Q: The target is the ribonuclease VapC from Cytophagales, with this sequence: MGAEYLADTNAVIDLVLGRLPLVSAEWLDQRLDQQLVALSVITRIELLTKIEPATEYAFMQSFVQSVEVFPLDEPVVQQTIRLRQQHRIKLPDAIIAATALVHGLPLLTRNAADFQKITGLVVVDPHDPAQLPAR

The starting minibinder is: QEEEDEEELSRFTEEELAILLEEFPMLREWLRRSGGPEDPVTRLRAILGRFRRFARALRKWLRRYEEAAAQ

Structure prediction before any mutation:
Amino acid sequence: MGAEYLADTNAVIDLVLGRLPLVSAEWLDQRLDQQLVALSVITRIELLTKIEPATEYAFMQSFVQSVEVFPLDEPVVQQTIRLRQQHRIKLPDAIIAATALVHGLPLLTRNAADFQKITGLVVVDPHDPAQLPAR
Amino acid sequence: QEEEDEEELSRFTEEELAILLEEFPMLREWLRRSGGPEDPVTRLRAILGRFRRFARALRKWLRRYEEAAAQ
């Protein structure tokens, strides 16, 4: 299926923990339900390693089950290398940005400053409902 | 305590919502931020009715919770 957004780790955490504006949370829940949101493998790892207690871990597993996860494959590796050569960007962020670029997807993240200099990367902040298109 | 006649797909009874509110701090936070004139249970039910994926995950958790309580 064709994802329309790549979500970073904090976007998913903020949805689950109720930190997003309600309109944004509904928007993101709907896109996840329609399989329009994908994750980087880095995000999958972080979501499932940071969750305590057991109640929230079980919930998170069920919540992200069947969400598309893009691997760290050769195209993403090559793009990550290019980004690291062009920018002072931490490796996990470079992998996430590279994943979004390779797959042509806007990145859902609150941390626009971390990504703002990357040419071709569209950043959408889910904490700002005005940035979320109706479609 | 009167229960709703038929709970469908994502609807939760008052008893189910009470369990969820006790077990999931994030639902208490969602409720706190939602505001409005209606009672907390009505507001939470309305919110969960709009969040289909989130509600489905909670339903799966409740099923396991109820199975453990029945043993």
């Amino acid at each position: 299926m064709g994802a329309e957004y790549l979500a970073d780790t904090n976007a998913v955490i903020d949805l689950v923990l109720g930190r997003l504006p309600l309109v944004s949370a509904e928007w993101l829940d709907q896109r996840l339900d329609q399989q329009l949101v994908a994750l980087s493998v880095i995000t999958r790892i972080e979501l499932l390693t940071k969750i305590e207690p057991a109640t929230e871990y079980a919930f998170m597993q069920s919540f992200v089950q069947s969400v598309e996860v893009f691997p760290l494959d050769e195209p993403v590796v090559q793009q990550t290398i290019r980004l690291r050569q062009q920018h002072r960007i931490k490796l996990p962020d470079a992998i996430i940005a590279a994943t979004a670029l390779v797959h042509g997807l806007p990145l859902l993240t609150r941390n626009a400053a971390d990504f703002q200099k990357i040419t071709g990367l569209v950043v959408v902040d889910p904490h700002d409902p005005a940035q979320l298109p109706a479609r | 305590q009167e229960e709703e006649d038929e709970e469908e797909l994502s609807r939760f009874t008052e008893e189910e919502l009470a369990i969820l509110l006790e077990e999931f701090p994030m639902l208490r936070e969602w409720l706190r931020r939602s505001g409005g004139p209606e009672d907390p249970v009505t507001r939470l039910r309305a919110i969960l009715g709009r969040f289909r994926r989130f509600a489905r995950a909670l339903r799966k958790w409740l099923r396991r919770y109820e199975e453990a309580a029945a043993q």

A: All structures and binding outcomes here are computed predictions, and none comes from an experiment.

Q: What happens with Met26Arg and Arg33Trp, both in the binder's second helix?

A: Computed binding goes down sharply, so the starting design stays. Binder Met26 originally rests against target Val16, Leu17 and Phe59, while Arg33 hydrogen-bonds to the target backbone at Gly18 and Leu20. The variant cannot be placed reliably on the target. A charge in that nonpolar patch is plausibly costly, but either substitution could be responsible.

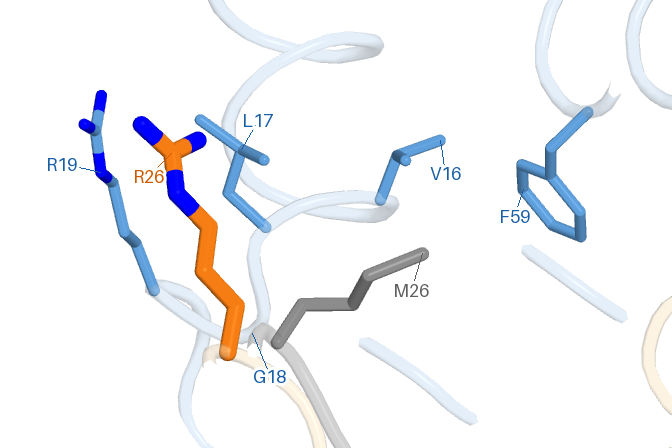
Met26Arg overlaid on the earlier pose, with the old side chain gray, the new one orange, and target Val16, Leu17, Gly18, Arg19 and Phe59 blue. Dashes in these pictures mark polar contacts in a single prediction; the discussion ignores those that don't recur across predictions.

Q: And Phe54Asn, in the binder's fourth helix?

A: It is strongly disfavored by the calculation and is dropped. The original ring lies against target Val16, Phe59 and Phe63, and its backbone hydrogen-bonds to target Asp29. With asparagine, no dependable bound arrangement emerges. A small polar amide probably cannot cover this hydrophobic surface as the ring does.

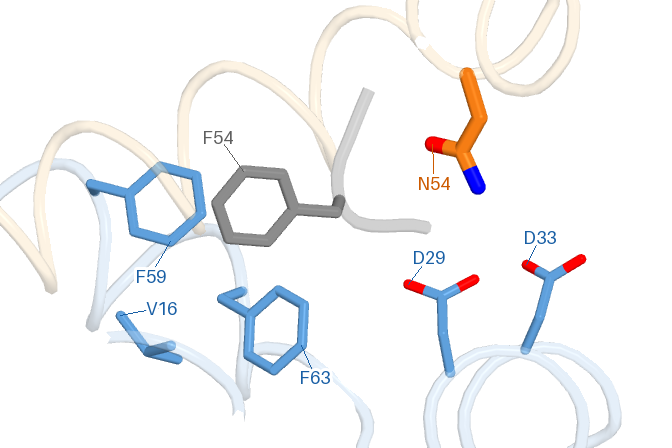
Phe54Asn superimposed on the earlier pose, with target Val16, Asp29, Phe59 and Phe63.

Q: What about Trp30His, in the second helix?

A: It is predicted to be neutral, so tryptophan stays. Both rings touch target Gly18. Histidine adds a hydrogen bond to the backbone of target Val16, and the backbone of binder Met26 gains one to target Glu56, yet these bring no clear computed advantage.

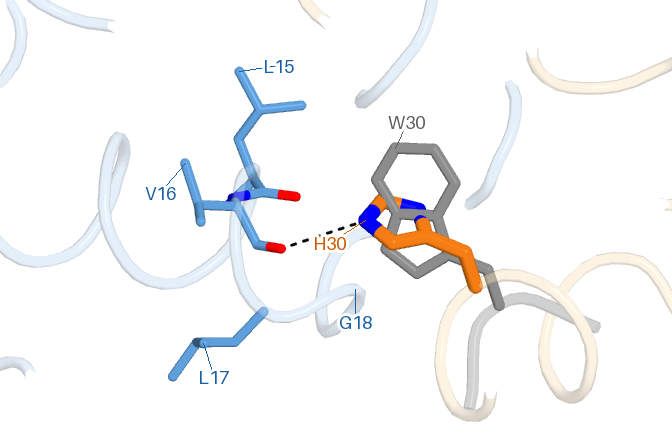
Trp30His beside target Leu15, Val16, Leu17 and Gly18.

Q: How do Phe24Met, Pro25Asn and Ala57Leu fare together?

A: Computed binding falls steeply, and none is kept. Binder Phe24, in the loop before the second helix, meets target Thr55 and Phe59, and Pro25 grazes target Glu56. Binder Ala57, in the fourth helix, sits against target Phe59 and Phe63. The variant's placement is uncertain. Leucine might crowd those rings, or losing proline might loosen the start of the helix, but the effects cannot be separated.

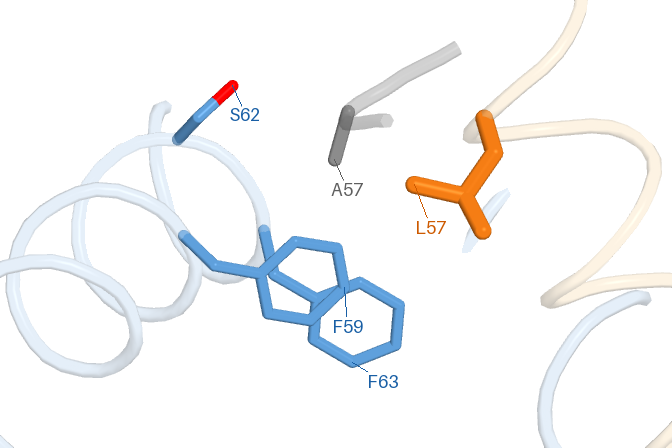
Ala57Leu overlaid on the earlier pose, near target Phe59, Ser62 and Phe63.

Q: What does Met26Phe do alone?

A: Computed binding goes up, making this the best design so far. Phenylalanine keeps methionine's contacts with target Val16, Leu17 and Phe59 and also reaches Glu56. Elsewhere, binder Glu23 gains a backbone hydrogen bond to target Thr55, and binder Trp30 meets target Leu15 and Ala25, though binder Arg50 loses its packing against target Glu26. A broad, rigid ring seems to fill this nonpolar patch better than a flexible chain.

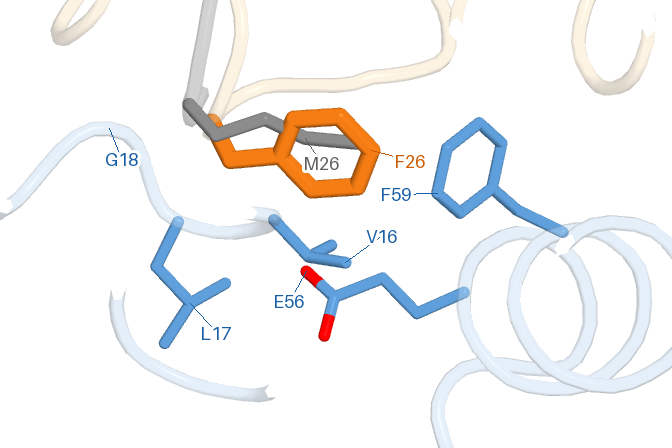
Met26Phe among target Val16, Leu17, Glu56 and Phe59.

Q: From there, what about Arg33Leu with Arg50Met, the latter in the third helix?

A: The pair is predicted to be deleterious, and both arginines stay. Leucine touches target Gly18, but its side chain cannot replace arginine's hydrogen bonds to the target backbone. Methionine gives up a salt bridge to target Glu26 and only brushes that residue and Leu22. Either polar loss could explain the decline.

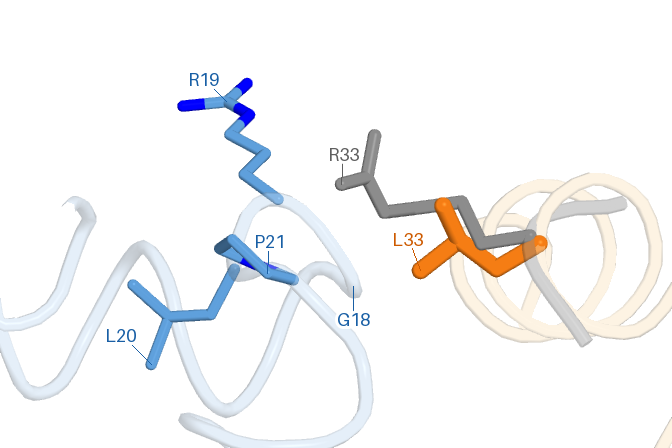
Arg33Leu beside target Gly18, Arg19, Leu20 and Pro21.

Q: What comes of Glu4Leu, near the binder's N-terminus, with Arg53Phe and Arg56Lys in the fourth helix?

A: The calculation favors this variant, and all three substitutions carry forward. Binder Arg53 hydrogen-bonds to the target backbone at Leu32, Phe63 and Gln65. Phenylalanine gives up those bonds but keeps the backbone bond to target Asp29, still lies against Leu32, Asp33 and Phe63, and extends its packing to Asp29, Ser66 and Val67. Binder Lys56 preserves the salt bridge to target Asp33, and position 4 has no lasting target contact either way. The ring's wider coverage is a likely contributor, though it is not isolated.

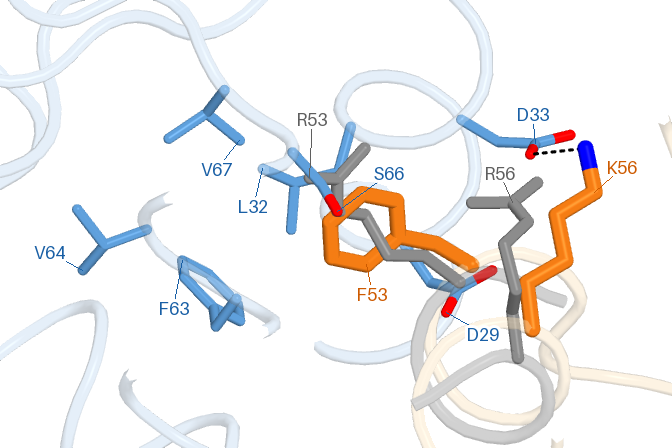
Arg53Phe and Arg56Lys with target Asp29, Leu32, Asp33, Phe63, Ser66 and Val67.

Q: And Glu29Asp in the second helix, together with Arg50Met and Phe53Met?

A: These are predicted to be strongly deleterious and are discarded. The shorter acid at binder position 29 loses touch with target Gly18, and Met50 forfeits the salt bridge to target Glu26. Binder Met53 still meets target Asp33, Phe63 and Ser66, but no longer Leu32 or Val67. The losses may add up, and no single substitution can be blamed.

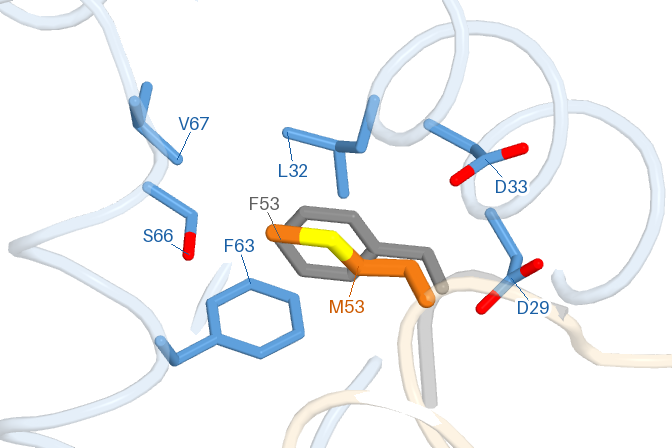
Phe53Met with target Leu32, Asp33, Phe63, Ser66 and Val67.

Q: How does Trp30Ile compare with the best design so far?

A: Computed binding is about the same, so it is not adopted. Isoleucine touches target Leu17 and Gly18, giving up tryptophan's contacts with Leu15, Leu22 and Ala25 and its hydrogen bond to the Val16 backbone. Meanwhile, binder Phe24 and Pro25 gain contact with target Glu56, and Pro25 with target Pro53, which may compensate.

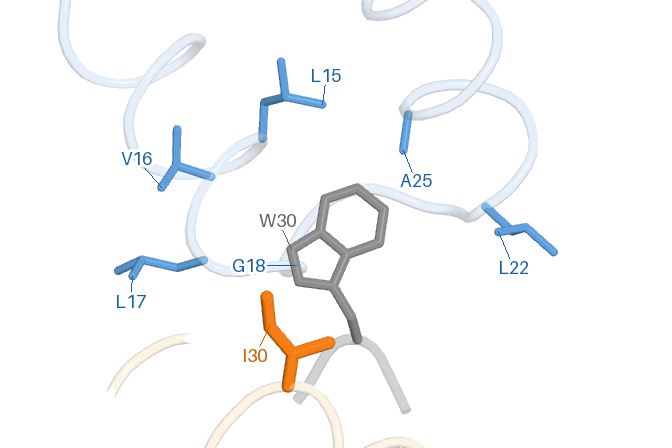
Trp30Ile near target Leu15, Val16, Leu17, Gly18, Leu22 and Ala25.

Q: What about Phe26Tyr with Phe51Ile, which sits in the loop before the fourth helix?

A: Computed binding drops a long way, so both phenylalanines remain. Tyrosine keeps target Val16 and Leu17 but loses Glu56 and Phe59. Binder Phe51 spans target Leu22, Ala25, Glu26 and Asp29, whereas isoleucine reaches only Asp29. The added hydroxyl may fit poorly in a largely nonpolar site, the smaller isoleucine may leave surface uncovered, or both.

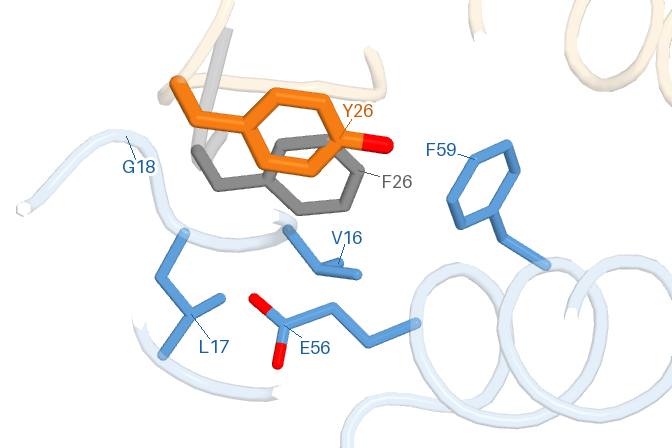
Phe26Tyr among target Val16, Leu17, Glu56 and Phe59.

Q: And Lys60Asn, in the fourth helix?

A: The calculation shows no clear preference, and lysine stays. It hydrogen-bonds to target Ser66, while the shorter asparagine makes no persistent target contact. That bond apparently contributes little, perhaps because water can replace it.

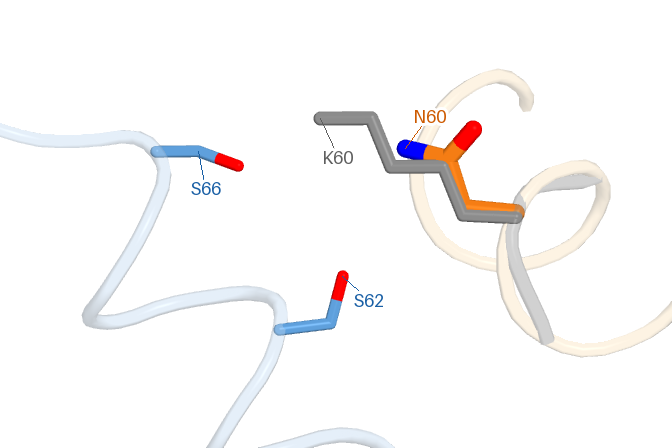
Lys60Asn near target Ser62 and Ser66.

Q: What happens with Phe24Leu in the loop and Leu58Ala in the fourth helix?

A: The pair is predicted to be beneficial and gives the best design so far. Binder Phe24 at this stage touches only target Thr55, but leucine also meets Glu56 and Phe59. Alanine keeps position 58 against target Phe59. Binder Glu23, Pro25 and Phe26 gain contacts with target Thr55 or Glu56, while binder Trp30 loses those with target Leu15 and Val16. The smaller side chains may together let the loop settle closer.

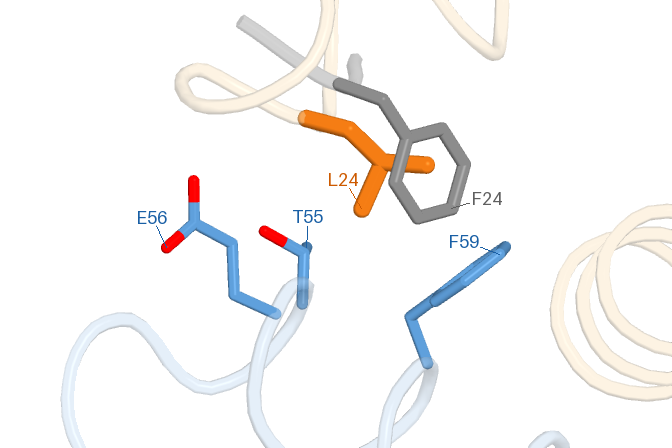
Phe24Leu beside target Thr55, Glu56 and Phe59.

Q: How about Glu23Gln in the first helix, with Arg33Val and Lys56Arg?

A: Computed binding goes down, and the variant is set aside. Glutamine keeps the backbone hydrogen bond to target Thr55, and arginine at 56 keeps the salt bridge to target Asp33. Valine, however, only skims target Gly18, where binder Arg33 hydrogen-bonds to the backbone of target Leu17 and Gly18. That loss is the likeliest cause and fits the Arg33Leu variant, though position 33 never changes alone.

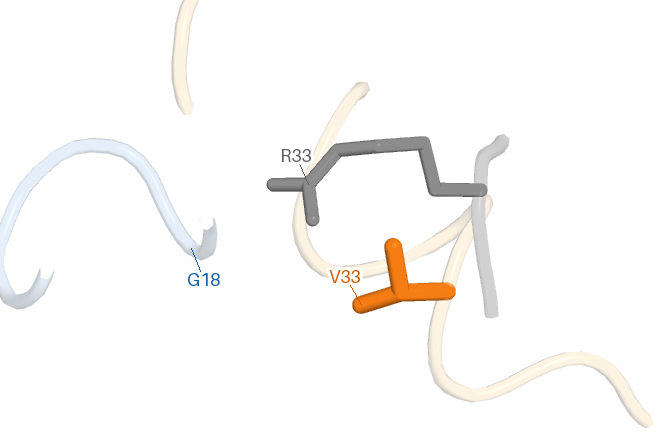
Arg33Val near target Gly18, with the old binder superimposed on the new pose.

Q: What do Glu23Leu and Pro25Asp do?

A: The calculation strongly disfavors them, and neither is kept. Binder Glu23 lies against target Thr55, and Pro25 against target Pro53 and Glu56, but the variant yields no trustworthy complex. Aspartate could be repelled by target Glu56 and lacks proline's backbone constraint, although the leucine may also contribute.

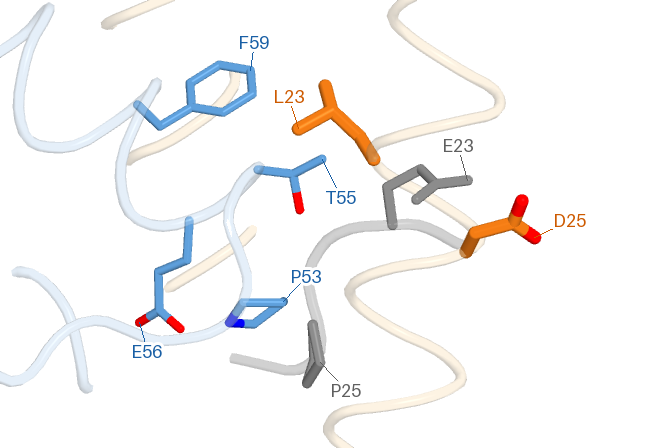
Glu23Leu and Pro25Asp with target Pro53, Thr55, Glu56 and Phe59.

Q: And Pro25His by itself?

A: Computed binding goes down markedly, so proline stays. The variant has no well-defined position on the target, and here the substitution is isolated. Proline's compact ring probably both shapes the start of the second helix and fits against target Pro53 and Glu56. That reading also suits the variants carrying asparagine or aspartate here.

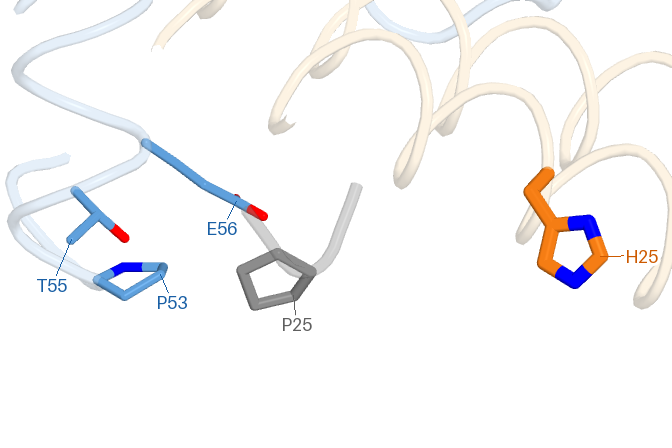
Pro25His overlaid on the earlier pose, with target Pro53, Thr55 and Glu56.

Q: What does Trp30His do in the present background?

A: This time it is predicted to be deleterious, and tryptophan is retained. Tryptophan now lies against target Leu17 and Gly18. Histidine touches only Gly18, without the hydrogen bond to target Val16 that it makes in the starting background. The intervening substitutions seem to have changed what this position needs.

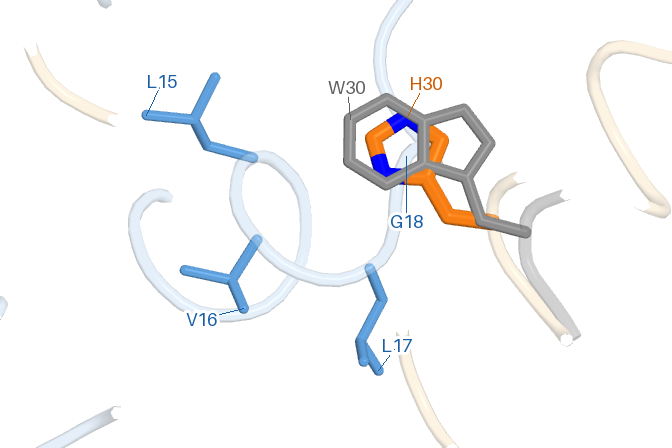
Trp30His with target Leu15, Val16, Leu17 and Gly18.

Q: Which design is best overall?

A: It carries Glu4Leu, Phe24Leu, Met26Phe, Arg53Phe, Arg56Lys and Leu58Ala. Its computed binding is far better than the starting design's, and its interface is predicted with confidence. Its sequence is: QEELDEEELSRFTEEELAILLEELPFLREWLRRSGGPEDPVTRLRAILGRFRFFAKAARKWLRRYEEAAAQ

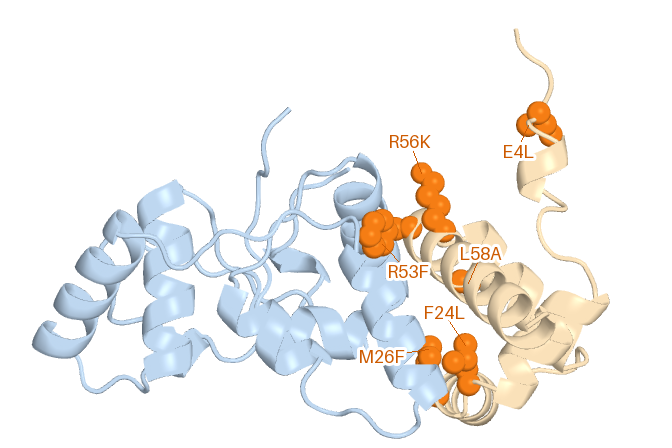
The whole final complex, with the target pale blue, the binder pale orange and side chains that differ from the start as orange spheres.

Q: What does this target want from a binder?

A: The predictions favor hydrophobic cover over target Val16, Leu17, Phe59 and Phe63. Single substitutions support phenylalanine at binder positions 26 and 54, along with proline at 25 beside target Pro53 and Glu56. Evidence from combined substitutions points to phenylalanine at 51 and 53, leucine at 24, and alanine at 57 and 58.

Around that core, the favored designs keep binder Arg33 bonded to the target backbone near Gly18, Arg50 paired with target Glu26, and positive charges at 52 and 56 facing target Asp33. The binder backbone at 52 through 54 hydrogen-bonds to target Asp29. Binder position 60 tolerates losing its hydrogen bond, while tolerance at 30 depends on the background, making tryptophan the safer choice.

The predictions argue against replacing Pro25 or putting a small polar residue at 54. Less certainly, they disfavor a charge or hydroxyl at 26, extra bulk at 57, loss of the rings at 51 and 53, and nonpolar replacements for Arg33 and Arg50.